# Mutating a nanobody against an Aliiroseovarius HPt domain-containing protein

The target, an HPt domain-containing protein from Aliiroseovarius or one domain of it: MTEIANLTYFEDINLDRDQLRALYVRFGPVQADRNLNQSLEDLALWLARLQQAQKSGRHADLHKGVEDLKRIAQRLGMTTLARVARDVAEQCATQDSAALSATLARLSRVGERSLIAVWDLQDMSL

The starting binder, a 124-residue nanobody: EVQLLESGGGEVQPGGSLRLSCAASGFTLSDYYQSWYRQAPGKQREWVSTIFKSGVTFYAESVKGRFTISRDNAKNTLYLQMSSLRAEDTAVYYCAKRDRPRGGSIPRNYGFYWGQGTLVTVKP

Structure prediction before any mutation:
Amino acid sequence: MTEIANLTYFEDINLDRDQLRALYVRFGPVQADRNLNQSLEDLALWLARLQQAQKSGRHADLHKGVEDLKRIAQRLGMTTLARVARDVAEQCATQDSAALSATLARLSRVGERSLIAVWDLQDMSL
Amino acid sequence: EVQLLESGGGEVQPGGSLRLSCAASGFTLSDYYQSWYRQAPGKQREWVSTIFKSGVTFYAESVKGRFTISRDNAKNTLYLQMSSLRAEDTAVYYCAKRDRPRGGSIPRNYGFYWGQGTLVTVKP
């Protein structure tokens, strides 16, 4: 039964790898790397800000940050992260603080997994 | 010329601690994100931790809570503080710079510069 509890964290991360590869075809490897690396830096910063806002309970800052994070995720083909960010944005609009807290925890886990997946993709396939 | 030099590896008992260093030259650490990777004998190199330009840090689940990545900008040195070490942490540890060099060249190691590595052995 203890293995079942660990399964609730392990959520499959879906990346649109063709979208990432298309950036390299369109812009060339130097510019695509620059754009990707900047987007990863922005994403990492927003995830840290959202985690801190969650700890402090400052929900107004969360809405703006989640919309920015959703936009970055969509641009990078991080389809799972984009979906979870959409869910958080909806919860921010309703201001249901209990539902928001649970969805933010999911966003943090999916966000970290998505960053790692792109790092692995750069190391292995791009 | 970009160079990364790892040090601080050695033998340690389970539950022990080590601090790894990565001295960088040819670039400024705070202008880029850097990572630690490790490779156990017979296994693929695996990601351990990353520090971003902003100072934000992320960790592999297997090391979260036990390892801390940091840097000293005055010394241009990246660190990995390891604690509560386990036998499965035995590996050669590498620091890596993840950005491509500017100037249009495609490096043979796509997206990376690597150090030579430093061996960490966890045994009784």

The target site was mostly helical. It mixed nonpolar residues such as P29, L40, A44, L115 and W119 with acidic ones such as D33, E41 and E112, beside a loop from L121 to L126. Numbering runs sequentially along each chain and follows no antibody scheme.

All structures, and the binding outcomes judged from their interfaces, were computed rather than measured. Each candidate was made from, and compared with, the best design so far, called the incumbent.

## V56→F

The first mutation enlarged V56 in CDR2, the second of the binder's three recognition loops. The starting design could not be placed reliably on the target, so its contacts were unknown. Against the incumbent, V56→F was predicted to make a poorer binder. Its placement was also uncertain, leaving no structural explanation.

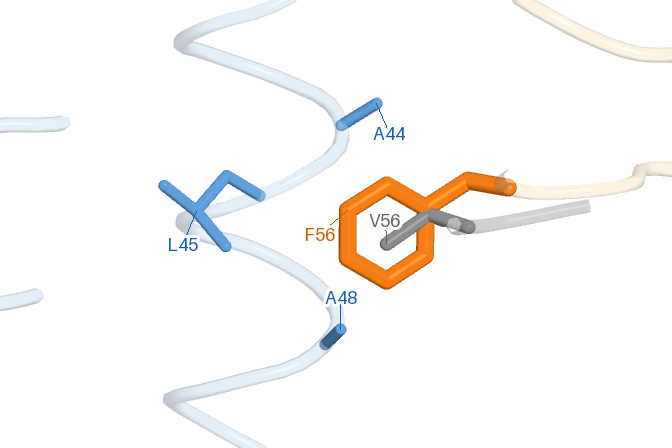
V56→F near target A44, L45 and A48, with the old side chain gray, the new one orange and target residues blue. Throughout, dashed lines are the polar contacts of just the one model drawn; the text goes by what most predictions agree on, which may be fewer bonds.

## Y33→K, F58→L and Y110→I

This candidate replaced one aromatic residue in each of CDR1, CDR2 and CDR3, none with known partners. The predicted direction of binding was downward. No dependable binding geometry emerged to show which lost ring, if any, mattered.

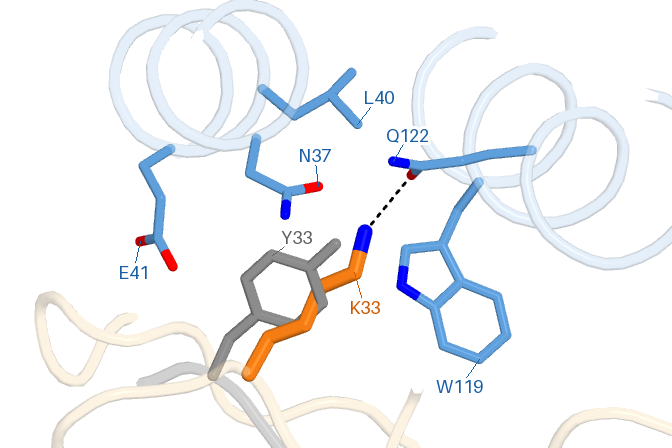
Y33→K with target N37, L40, E41, W119 and Q122.

## F52→M, K53→H and S54→Y

Three consecutive CDR2 residues, their contacts likewise unresolved, changed together. Following these mutations, the nanobody was expected to bind more weakly. Its position remained undefined and the loss unexplained, so the starting design stayed the incumbent.

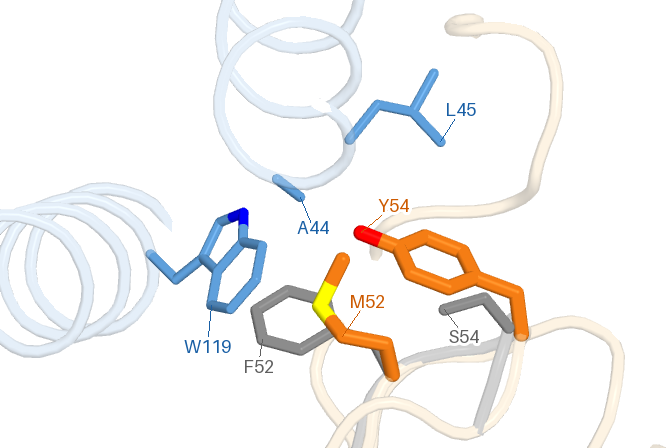
F52→M and S54→Y near target A44, L45 and W119, with the old binder laid onto the new pose.

## Y33→I, R98→N and P101→L

These mutations altered Y33 in CDR1 and R98 and P101 in CDR3, all without established contacts. Introducing them greatly increased predicted affinity, and this candidate became the incumbent.

The binder now had a defined pose, with I33 and N98 against target W119 and L101 against target P29. Isoleucine may have fitted beside the indole ring better than the bulkier tyrosine, while leucine offered more nonpolar reach and backbone freedom than proline. The comparison could not credit any one mutation.

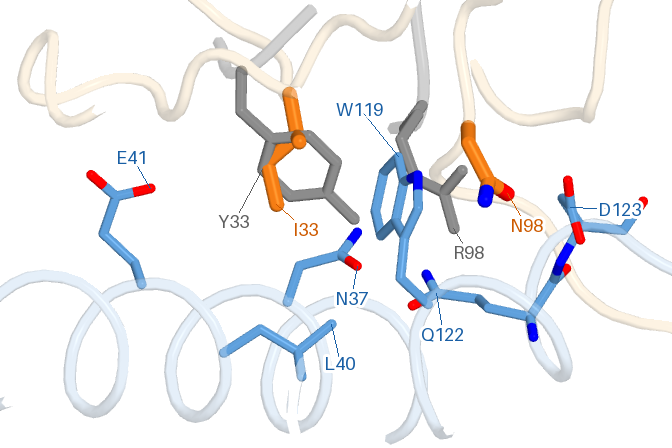
Y33→I and R98→N among target residues including N37, W119 and Q122.

## F52→N

In CDR2, F52 lay against target L40, E41, A44 and L115. Bearing asparagine there, the binder was modelled to bind far less strongly. It also lost its reliable placement. A small polar amide probably could not cover this largely nonpolar patch as the phenyl ring had.

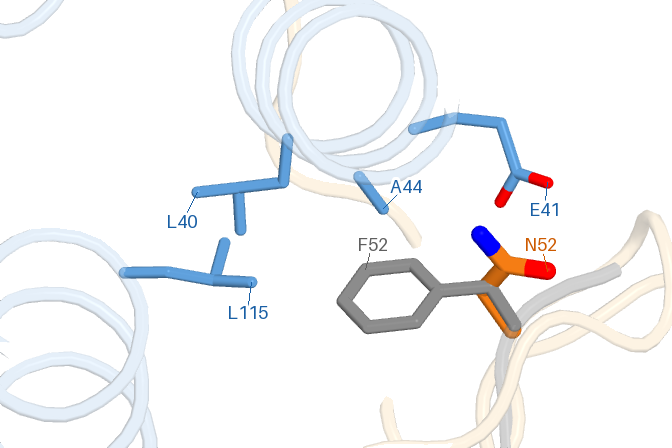
F52→N with target L40, E41, A44 and L115, the variant laid onto the earlier design's pose.

## F52→L

Leucine offered a nonpolar replacement for the same ring, which rested on target L40, E41, A44 and L115. By the model's reckoning, this variant was a much weaker binder than the incumbent. Again no trustworthy pose remained. Hydrophobicity alone seemed insufficient, suggesting that the size or flatness of phenylalanine mattered.

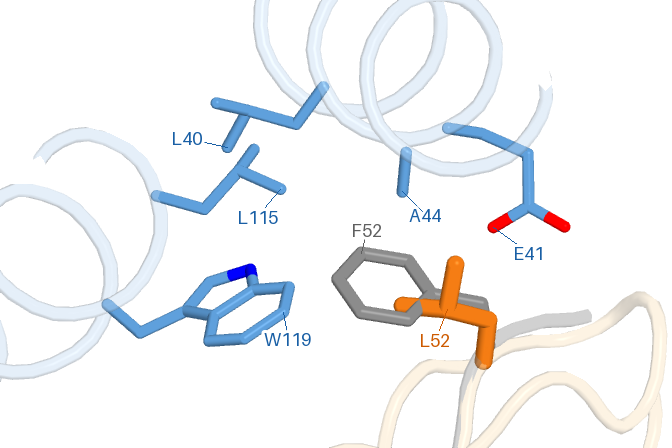
F52→L with target L40, E41, A44, L115 and W119.

## T50→N

T50 in CDR2 both touched and hydrogen-bonded to target W119. Against the incumbent, T50→N was predicted to give a better binder, and it was carried forward.

N50 kept both interactions, while binder S35 lost its hydrogen bond to target W119 and binder S54 lost contact with target L45. These contacts did not explain the gain.

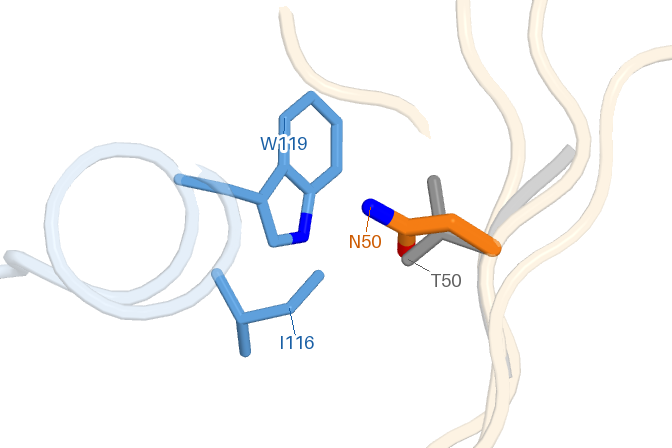
T50→N beside target I116 and W119.

## I33→L

I33, the CDR1 residue against target W119, was exchanged for its isomer leucine. Computed binding moved sharply downward. L33 still touched that tryptophan, so no lost partner accounted for the result. The position may be sensitive to shape, since isoleucine branches closer to the backbone.

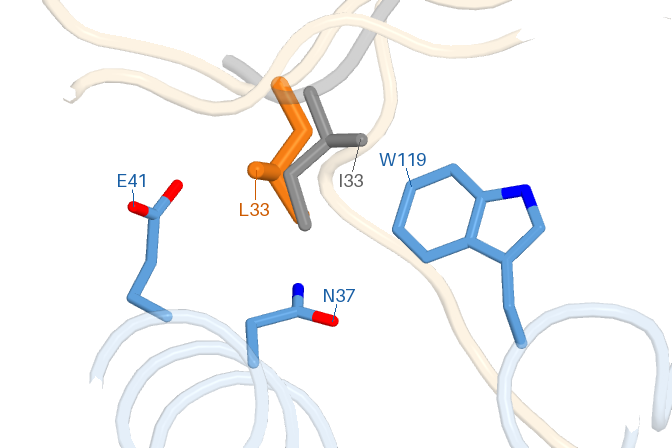
I33→L near target N37, E41 and W119.

## F112→L

Binder F112 in CDR3 leaned on target W119 and Q122. Following its mutation to leucine, the nanobody was predicted to bind much more weakly. L112 made no consistent contact with the target, probably because it lacked the ring's reach and breadth.

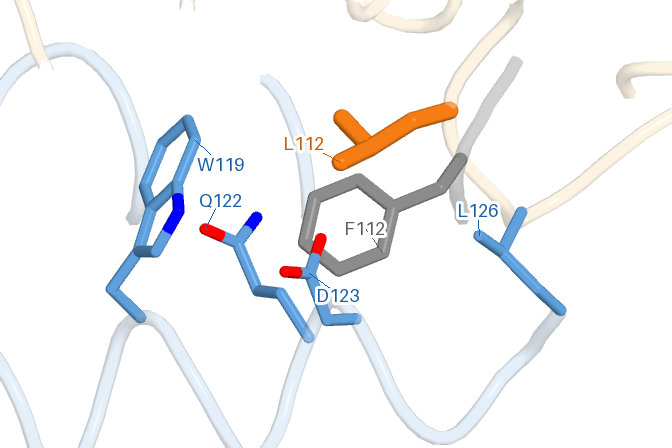
F112→L with target W119, Q122, D123 and L126.

## N98→R

N98 in CDR3 touched target W119 and, in this incumbent, hydrogen-bonded to target N37. Reintroducing the starting arginine increased predicted affinity, making this candidate the incumbent.

R98 stayed against target W119 and hydrogen-bonded to the backbone of target L121. Binder L101 and P107 also gained contacts with target P29 and Y24, respectively. Arginine's long chain plausibly lay along the indole while its tip reached the loop. In hindsight, the earlier triple mutation probably owed its gain to Y33→I, P101→L or both.

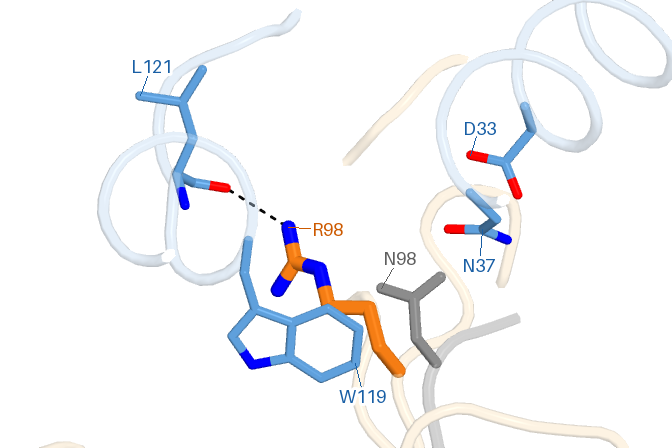
N98→R with target D33, N37, W119 and L121.

## K53→H, V56→L and L101→V

In CDR2, K53 touched target E41 and made a backbone hydrogen bond to it, while V56 met target A44, L45 and A48. In CDR3, L101 covered target P29, V30 and D33. Bearing all three mutations, the binder was expected to bind far less strongly.

The pose shifted. H53 kept only the backbone bond, L56 lost target A48, and V101 reached only target V30. Binder R100 also lost its salt bridge to target D33. Poorer packing was a likely cause, though no single mutation could be blamed.

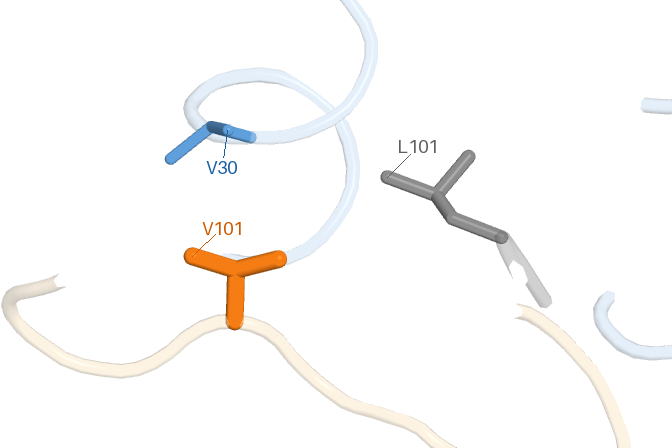
L101→V near target V30, with the old binder laid onto the new pose.

## I33→W, F58→N and L101→Y

I33 touched target W119, and L101 touched target P29, V30 and D33. F58 in CDR2 spanned target A44, L47, E112 and L115. By the model's reckoning, the triple variant was much weaker than the incumbent. It could not be placed with confidence. Crowding by the two new rings, loss of nonpolar cover at position 58, or both could have been responsible.

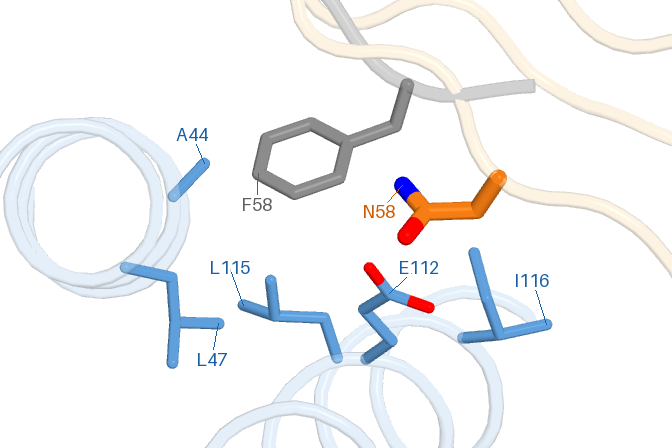
F58→N with target A44, L47, E112, L115 and I116.

## I33→H, I106→V and N109→Q

I33 rested on target W119, while I106 and N109 in CDR3 met target loop residues L126 and Q122. Against the incumbent, these mutations were predicted to leave a far poorer binder.

In a shifted pose, H33 touched target N37 and W119, but V106 and Q109 had no lasting partners. Binder R98 gained a salt bridge to target D123, whereas binder R100 lost contacts with target L36 and N37. The new interactions apparently did not make up for those lost.

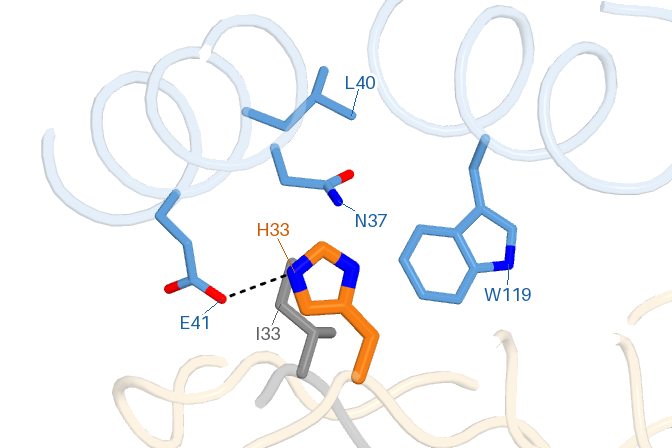
I33→H with target N37, L40, E41 and W119.

## N50→D, I106→P and P107→A

N50 lay against target W119, I106 against target L126, and P107 against target Y24 and M124. With all three mutated, predicted binding fell steeply. No reliable pose remained. A negative charge beside the indole may have been costly, and moving the proline may have reshaped CDR3, but these effects were not separated.

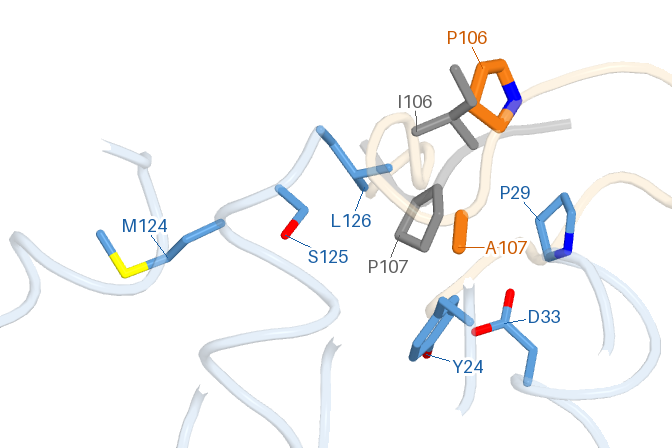
I106→P and P107→A among target residues including Y24, M124 and L126.

## R98→G, R100→S and N109→V

In CDR3, R98 engaged target W119 and L121, and N109 touched target Q122. R100 formed a salt bridge with target D33, lay against target L36 and hydrogen-bonded to target N37. Following the three mutations, the nanobody was modelled to bind more weakly.

The pose moved, G98 only grazed target W119, and S100 and V109 had no persistent contacts. The shorter residues probably could not span the gap to the target.

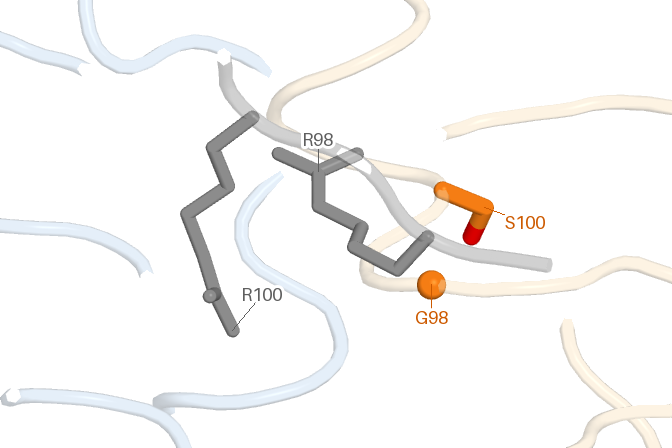
R98→G and R100→S, with the old binder laid onto the new pose.

## R98→G

This mutation removed only the R98 side chain, which linked the binder to target W119 and the backbone of target L121. Introducing it greatly decreased predicted affinity.

G98 scarcely reached target W119, and the pose shifted. Framework W47 gained contact with that tryptophan, but binder Y37 lost target D120 and binder V56 lost target L45. Arginine thus seemed to help position the wider interface. The contacts did not explain why this mutation cost more alone than within the preceding triple.

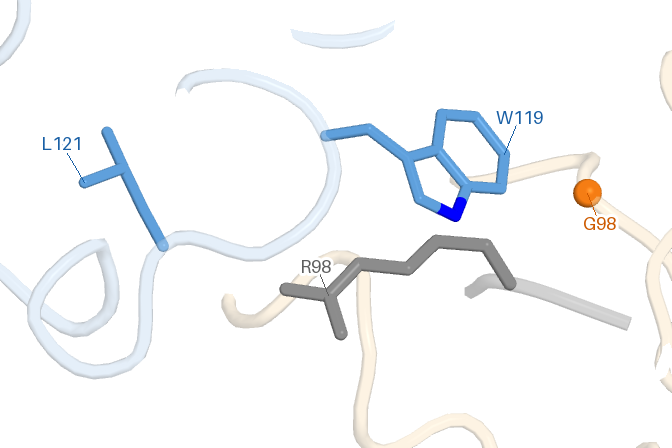
R98→G beside target W119 and L121.

## The resulting design and the target's preferences

The best design was the incumbent established by N98→R. It differed from the start by Y33→I, T50→N and P101→L, had a confidently modelled interface, and was predicted to bind far better.

Its sequence: EVQLLESGGGEVQPGGSLRLSCAASGFTLSDYIQSWYRQAPGKQREWVSNIFKSGVTFYAESVKGRFTISRDNAKNTLYLQMSSLRAEDTAVYYCAKRDRLRGGSIPRNYGFYWGQGTLVTVKP

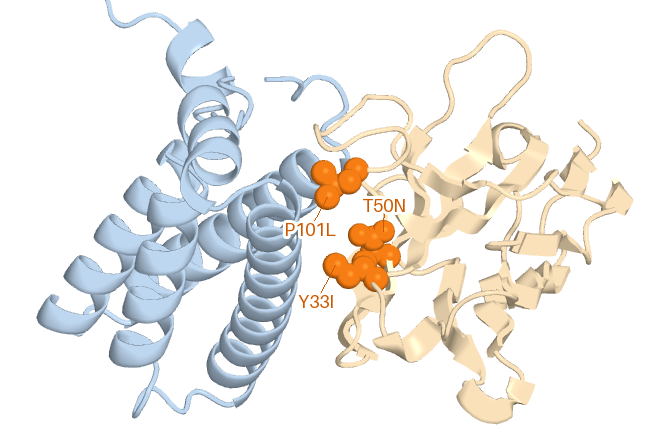
The whole final complex, with the target pale blue, the binder pale orange and side chains that differ from the start as orange spheres.

The predictions favored surrounding target W119 with isoleucine at binder position 33, asparagine at 50 and a long arginine at 98, supported by hydrogen bonds from framework Y37. Phenylalanine was preferred to leucine at binder position 112, although it was not among the final contacts.

On the nonpolar surface around target A44 and L115, the predictions favored an aromatic ring at binder position 52, accompanied by V56 and F58. In CDR3, they favored positively charged R100 opposite target D33, nonpolar L101 over target P29 and V30, and I106, P107 and N109 along the target loop, though these five were changed only in combinations.

The changes to avoid, by the same predictions, were replacing the binder's rings at 52 or 112, stripping away the side chain at 98, and treating leucine as interchangeable with isoleucine at 33.